The target was the PPC domain-containing protein from Pseudoalteromonas.

Target sequence: MVEAYSAINNVYLTGSFEPAGALEPINRVEDNISVNTGDWQRFEQRLAAGYASLNVAISGGSGDADLYLNFGAHLQIHNLCVGHINGNTESCTVSATQAGIWHIDVKGYHNASGIRLTINAQ

Starting antibody Fv, numbered sequentially along each chain: VH: QVQLVQSGAEVKKPGASVKVSCKVSGYTFDNYFIHWVRQAPGKGLEWMGGFKRLIRYAIYAQKFQGRVTMTEDTSTDTAYMELSSLRSEDTAVYYCATPTEEAEYSFVLDPWGRGTLVTVSS VL: QSALTQPPSASGSPGQSVTISCTGTSSDIGRLKVVSWYQQHPGKAPKLMIYEVSKRPSGVPDRFSGSKSGNTASLTVSGLQAEDEADYYCSSVDSSTNGAVFGTGTKVTVL

Co-folded model of the target and the binder:
């Protein structure tokens, strides 16, 4: 099954995959993340050129974890978005992404467990 | 030891544009956020936006969306803020600032540049 | 994006304490751990005094302290000195824009 776009306006996703030239959406889930106070769980996501956005989010579980999103080296953690809300519900969206390695880091502000991380690029 | 050197004062007419520069030295790595904050005479601080170096990712305050552009020249470690369609209300001191290396968040600003006075008058 | 609300002024005699409030909403103060305070003397750039609600950067004396309760953050300057006469701004994050928001500013006068 391949669903054609109209030349301009008709976008439809189906059970078959477009053969070439189109970026695949990224819809990644990491479940059951645990992190102790002061510790880190670190994730990487490679993006090809051309994604319009990257959204990363954590949710669920117990405790209090914070979310950081960075591109390039891990030399210092200066986040592109705020992930310091009490509890484990955090979201980060970056428009105008760049090809390369994106770093998604979850830090325990207090002991936290059972967290879901989602990473979506489109 | 981080130093921010801003360009000198500007006098502009309504409808013109201004481009303020901010040269950064002494930061321990190169993938960091630069913020722009302005202050009208006798008024408070107003965040205009931020620009993450190397990935060239900008977040603009909604008030300035469409009039502000933040860029960089990586060969000279210089950031730029350009504000177009100037009005008398844009008369202000324009600061650049970098995140402190003591914190993990890009919104904790230390140090700040000395400021660049932009005066918009006929 | 509303500015965070601060009293326009506060005053105290040398050696006393002053406390400056910074009131926002649950989305910019109440649920966030990212509150900063800046000191600004006339004609100078702001200087970071407190970050992450209550942490002091290197070189800031411990008579500056920060706290938060509900939707209100507070800066306390104890042992007030003449050099503490300045404007003070709180700052947090605006969750709708993922950017900074500043308070309206408080002029502290040392009597």
């Amino acid at each position: 099954m391949v669903e054609a776009y109209s030349a301009i306006n008709n976008v439809y996703l189906t059970g078959s995959f477009e053969p070439a030239g189109a970026l695949e959406p990224i819809n990644r889930v990491e479940d059951n993340i645990s992190v102790n106070t002061g510790d880190w769980q670190r994730f990487e996501q490679r993006l090809a050129a051309g994604y319009a956005s990257l959204n990363v989010a954590i949710s669920g579980g117990s405790g209090d974890a914070d979310l950081y999103l960075n591109f390039g080296a891990h030399l210092q953690i200066h986040n592109l978005c705020v992930g310091h809300i009490n509890g484990n519900t955090e979201s980060c969206t970056v428009s105008a992404t760049q090809a390369g390695i994106w770093h998604i880091d979850v830090k325990g502000y207090h002991n936290a467990s059972g967290i879901r991380l989602t990473i979506n690029a489109q | 030891q981080v130093q921010l050197v801003q360009s000198g004062a500007e006098v502009k007419k309504p409808g013109a544009s201004v481009k303020v520069s901010c040269k950064v030295s002494g930061y321990t790595f190169d993938n960091y956020f630069i913020h722009w904050v302005r202050q009208a005479p006798g008024k408070g601080l107003e965040w205009m936006g931020g620009f993450k170096r190397l990935i060239r990712y900008a977040i603009y305050a909604q008030k300035f969306q469409g009039r502000v552009t933040m860029t960089e020249d990586t060969s000279t470690d210089t950031a730029y803020m350009e504000l177009s369609s100037l009005r008398s209300e844009d008369t202000a001191v324009y600061y650049c600032a970098t995140p402190t290396e003591e914190a993990e968040y890009s919104f904790v600003l230390d140090p700040w540049g000395r400021g660049t006075l932009v005066t918009v008058s006929s | 994006q509303s500015a965070l609300t601060q009293p326009p002024s506060a005053s105290g005699s040398p050696g006393q304490s002053v406390t400056i409030s910074c009131t926002g909403t649950s989305s910019d103060i109440g649920r966030l751990k990212v509150v900063s305070w800046y000191q600004q003397h006339p004609g100078k750039a702001p200087k970071l005094m407190i970050y992450e609600v209550s942490k002091r950067p290197s070189g800031v004396p411990d008579r500056f302290s920060g706290s938060k309760s509900g939707n209100t953050a507070s800066l306390t300057v104890s042992g007030l000195q003449a050099e503490d006469e300045a404007d003070y701004y709180c700052s947090s994050v605006d969750s709708s824009t993922n950017g900074a928001v500043f308070g309206t500013g408080t002029k502290v006068t040392v009597l």

Every structure and binding effect here was computed rather than measured.

For the first mutant, L:N98Y, the model predicted impaired binding. (H: and L: mark the antibody's heavy and light chains; residues without a prefix are the target's.) In CDR-L3, L:N98 had hydrogen-bonded to the backbone of L80 and V82 and rested against C81. With tyrosine, the complex could not be placed reliably. A large ring probably could not replace a compact amide pairing with a strand's backbone.

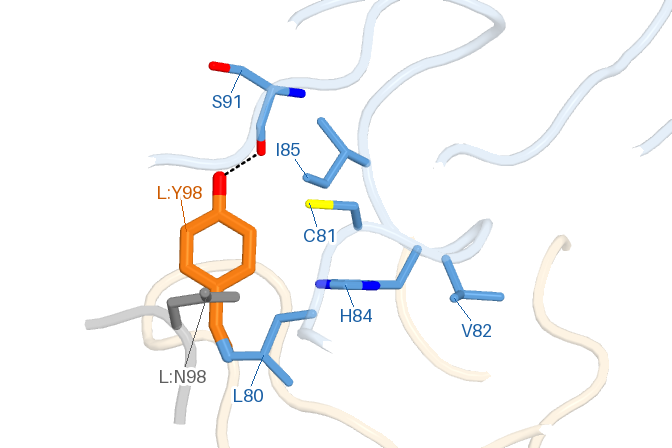
L:N98Y near L80, C81 and V82, with the old side chain in gray, the new one in orange and target residues in blue. These views use one predicted model apiece and draw its polar contacts as dashes; some don't hold up in repeat predictions, and the text doesn't count them.

If tested, L:R31I was expected to come out behind the best design so far, still the starting antibody. The CDR-L1 arginine had lain against I85, and isoleucine gave no dependable model of the complex. A greasy partner for I85 sounded reasonable, but arginine's reach or charge may have mattered more.

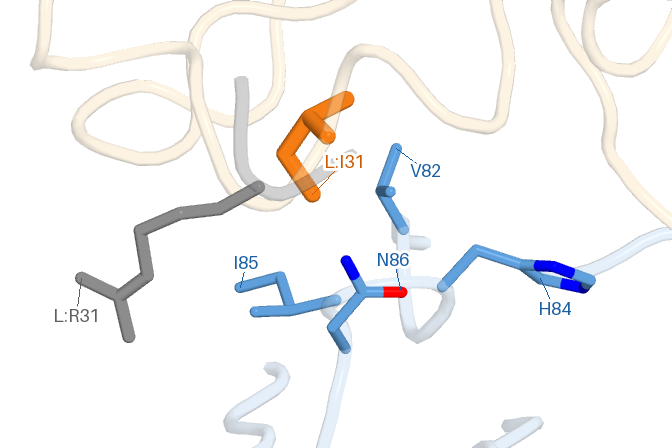
L:R31I laid onto the earlier design's pose, near H84, I85 and N86.

Under H:F29I, predicted affinity went down. This CDR-H1 phenylalanine had covered L75, Q76 and H78 in a target loop, and the mutant's placement was uncertain. Isoleucine kept the hydrophobic character, so the broad, flat ring was probably what suited this surface.

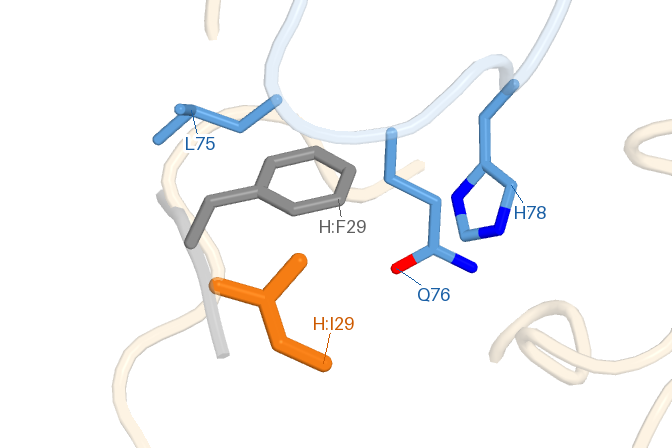
H:F29I superimposed on the earlier design's pose, beside L75, Q76 and H78.

The H:I59L mutant was predicted to keep about the same affinity. In CDR-H2, isoleucine had only grazed L80, and leucine made no lasting contact. Elsewhere, H:E104 gained a backbone hydrogen bond to N79, while H:Y105 lost its bond to Y68. This conservative swap at the rim was not kept.

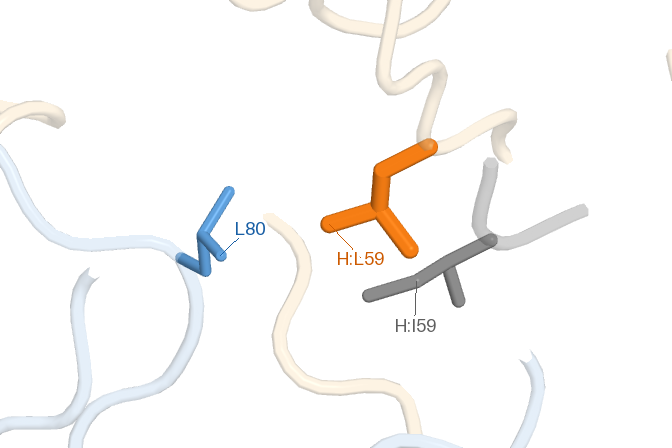
H:I59L with the target's L80.

For L:N98L, we expected weaker binding than that of the best design so far. As with tyrosine, no trustworthy arrangement emerged. Leucine is close to asparagine in size, but its side chain cannot hydrogen-bond. Together, the two mutants suggested that the backbone of L80 and V82 needed a suitable polar partner, and that trimming bulk was not enough.

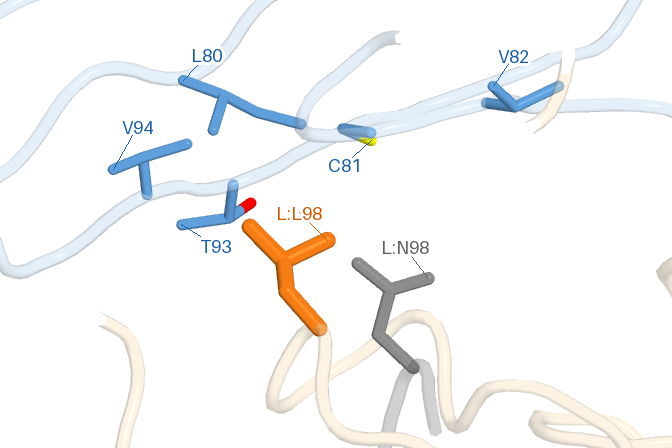
L:N98L near L80, C81 and V82.

When introduced into CDR-H3, H:T100L had essentially no effect on predicted binding. Threonine and leucine both just brushed H78, so the extra hydrophobic surface apparently found little to bury. The threonine stayed.

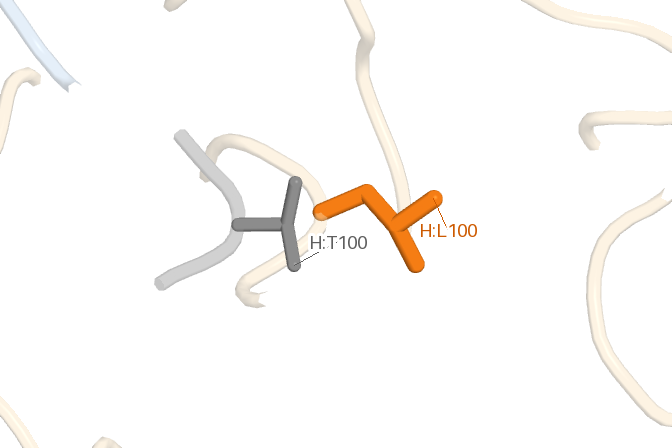
H:T100L, with no target residue close enough to be drawn.

The model's output for H:F107G was impaired binding. This CDR-H3 phenylalanine had made no consistent contact with the target, yet glycine left the docking uncertain. Lost contacts could not explain that; perhaps removing the side chain made the loop too flexible.

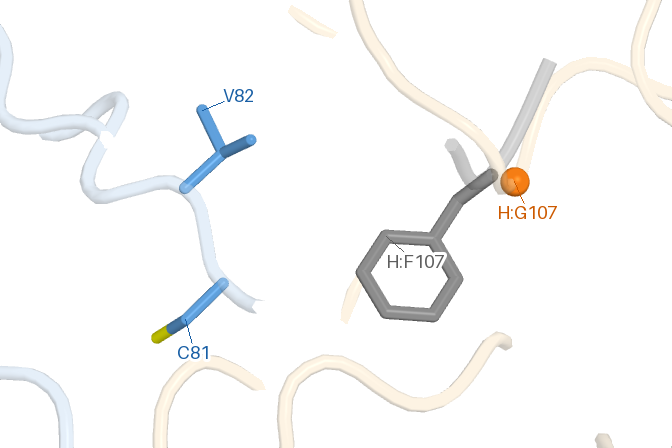
H:F107G near C81 and V82.

In a test, H:F107R was expected to finish ahead of the best design so far. Where phenylalanine had offered the target nothing steady, arginine hydrogen-bonded to the backbone of L80. Nearby, H:S106 and the backbone of H:E104 gained hydrogen bonds to N79, although H:Y105 let go of Y68. A long, flexible donor seemed well suited to reaching this stretch of backbone. The mutation was carried forward.

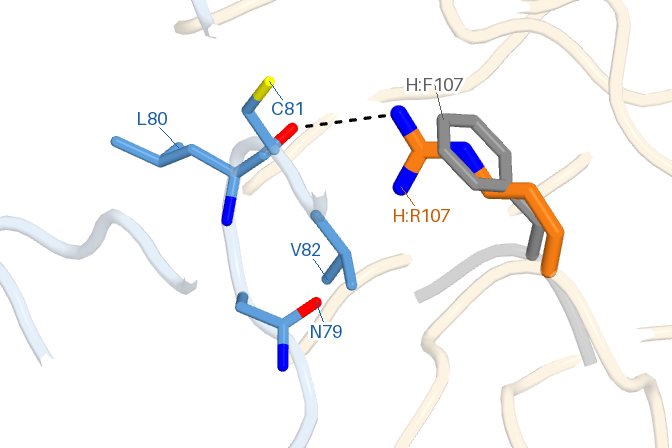
H:F107R alongside N79, L80, C81 and V82.

With H:S106R added, predicted affinity fell sharply. The serine had nestled against H78 and N79, hydrogen-bonding to both the backbone and side chain of N79. Arginine yielded no credible complex. The residue that had helped one position along was probably too large for this close fit.

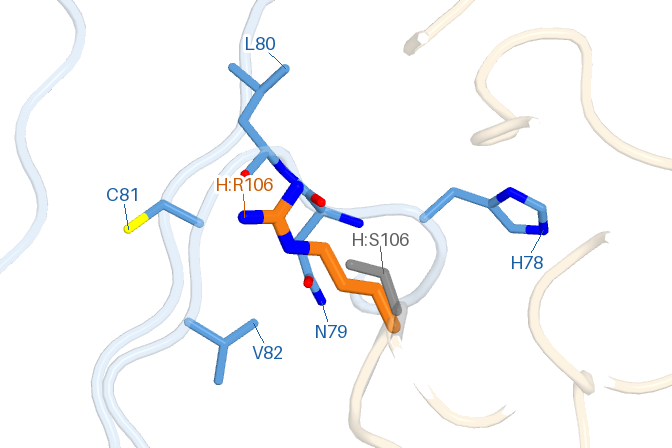
H:S106R laid onto the earlier design's pose, near H78, N79 and L80.

The H:A103L mutant was predicted to lose a great deal of affinity. This CDR-H3 alanine had only skimmed I77, and with leucine the model could not settle on a binding position. So faint a contact did not explain the loss, though the loop may have needed a small residue to hold its shape.

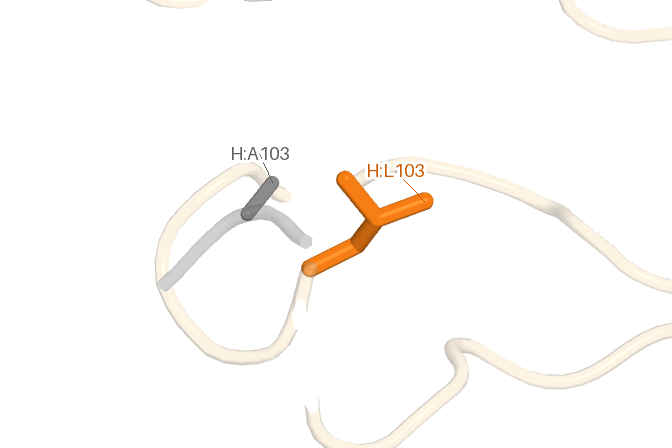
H:A103L superimposed on the earlier design's pose, with no target residue near enough to show.

For L:V34H, we expected much stronger binding than that of the best design so far. In CDR-L1, valine had simply leaned on H84. Histidine kept that contact, added packing against Y109 and hydrogen-bonded to D66. A polar ring plausibly suited a patch that mixed aromatic and acidic residues. Around it, the backbone of L:K33 bonded to Y109, L:V93 met V82, and H:Y105 returned to Y68, while H:F33 lost touch with N79. This mutation joined H:F107R in the best design so far.

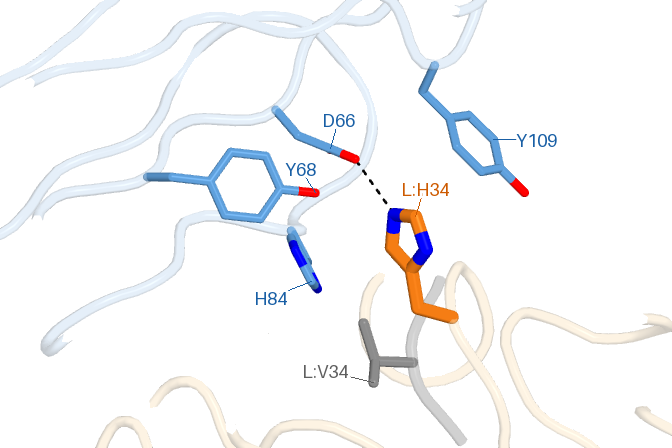
L:V34H among D66, Y68, H84 and Y109.

Introducing H:R107W severely impaired predicted binding. By now the arginine had been hydrogen-bonding to the backbone of both N79 and L80; tryptophan instead lay against C81 and V82. H:Y105 also came off Y68, and H:F29 shifted from H74 to L75. Since arginine had now outperformed phenylalanine and tryptophan, reaching the backbone seemed to be worth more here than aromatic bulk.

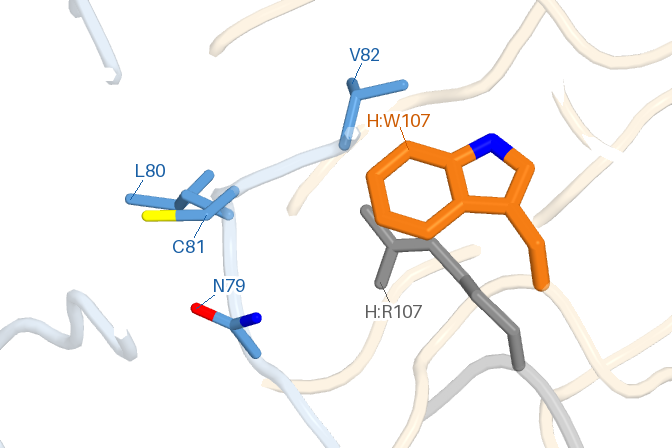
H:R107W beside N79, L80, C81 and V82.

The model returned greatly impaired binding for H:S106V. Serine's hydrogen bonds to N79 and its packing on H78 disappeared, leaving valine in only glancing contact with N79. H:F29 also lost H74 and H78, and H:E101 lost I77. With even modestly sized valine faring so poorly, as arginine had, the position appeared to need both serine's small size and its hydroxyl.

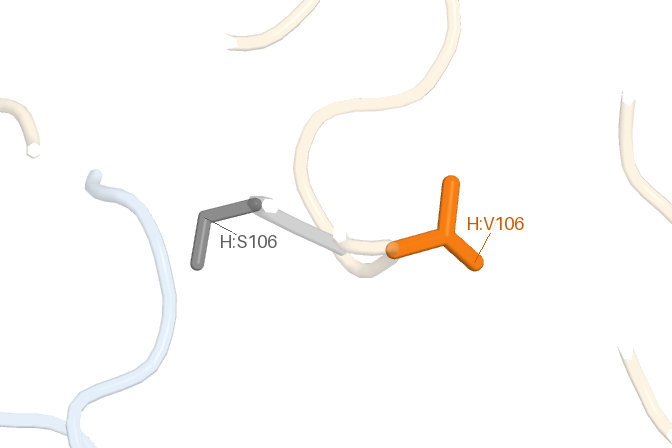
H:S106V, with the old binder laid onto the new pose and no target residue close enough to be drawn.

If tested, H:F33H was expected to land far behind the best design so far. The CDR-H1 phenylalanine had pressed against H78 and L80, with its backbone hydrogen-bonded to H78. Histidine made only faint contact with H78 and N79, and the neighbors H:F29, H:N31 and H:Y32 lost contacts with H74, F71 and H78, respectively. L:R31 gained salt bridges to D64 and D66 and packing on H84, without making up the deficit. A smaller, more polar ring was probably a poor partner for L80.

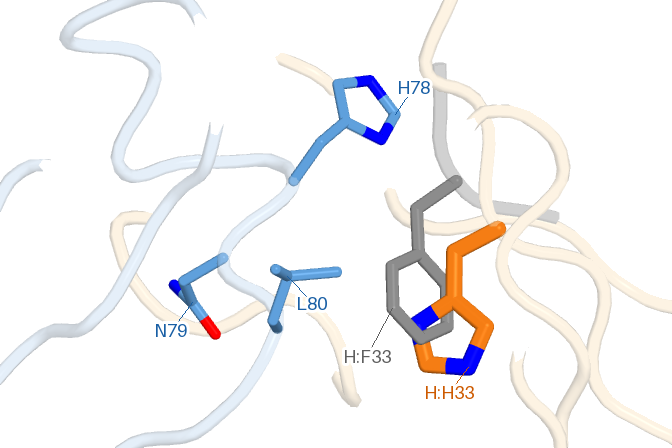
H:F33H near H78, N79 and L80.

Under L:I29H, predicted affinity went up. Both the old and the new CDR-L1 side chain made only marginal contact with N86, and the gain appeared elsewhere, with H:R107 packing against V82. The local contacts did not explain the improvement, which may have been indirect. The mutation was kept.

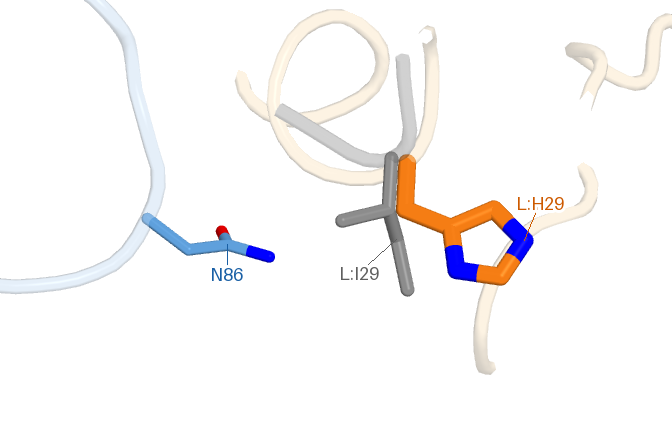
L:I29H with the target's N86.

The best design overall was therefore H:F107R + L:V34H + L:I29H, with a confidently modelled interface and much stronger predicted binding than the starting antibody.

Final sequence: VH: QVQLVQSGAEVKKPGASVKVSCKVSGYTFDNYFIHWVRQAPGKGLEWMGGFKRLIRYAIYAQKFQGRVTMTEDTSTDTAYMELSSLRSEDTAVYYCATPTEEAEYSRVLDPWGRGTLVTVSS VL: QSALTQPPSASGSPGQSVTISCTGTSSDHGRLKHVSWYQQHPGKAPKLMIYEVSKRPSGVPDRFSGSKSGNTASLTVSGLQAEDEADYYCSSVDSSTNGAVFGTGTKVTVL

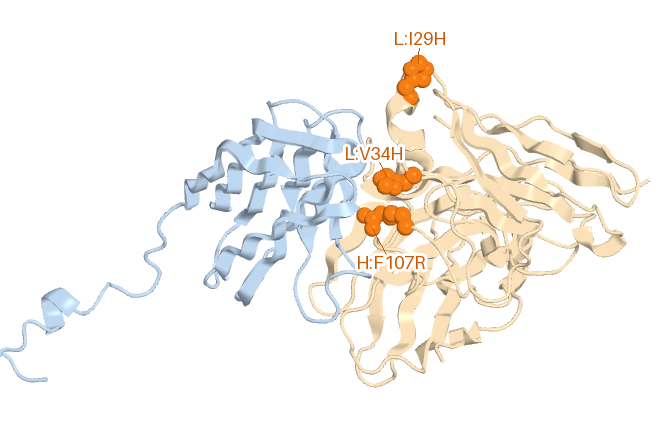
The whole final complex, with the target in pale blue, the binder in pale orange and the side chains that differ from the start as orange spheres.

So what did this target want? Along H78 to V82, the predictions favored polar side chains matched to the backbone: small serine at H:106, long arginine at H:107 and asparagine at L:98. They favored phenylalanine at H:29 and H:33, around H78, and a hydrogen-bonding ring at L:34, facing D66, H84 and Y109. Histidine at L:29 and arginine at L:31 were also preferred, for less clear reasons.

The modelled interface further rested on salt bridges from L:K33 to D64 and D66 and from H:E104 to K107, and on H:I55 and H:Y57 covering L80, though none of these positions was varied.

The predictions argued against trading the backbone-binding side chains for hydrophobic ones, enlarging H:A103 or H:S106, shrinking the CDR-H1 phenylalanines, or stripping H:107 to glycine. The swaps at H:59 and H:100 made little difference, but sparse contact with the target did not always mean that a position was free to change.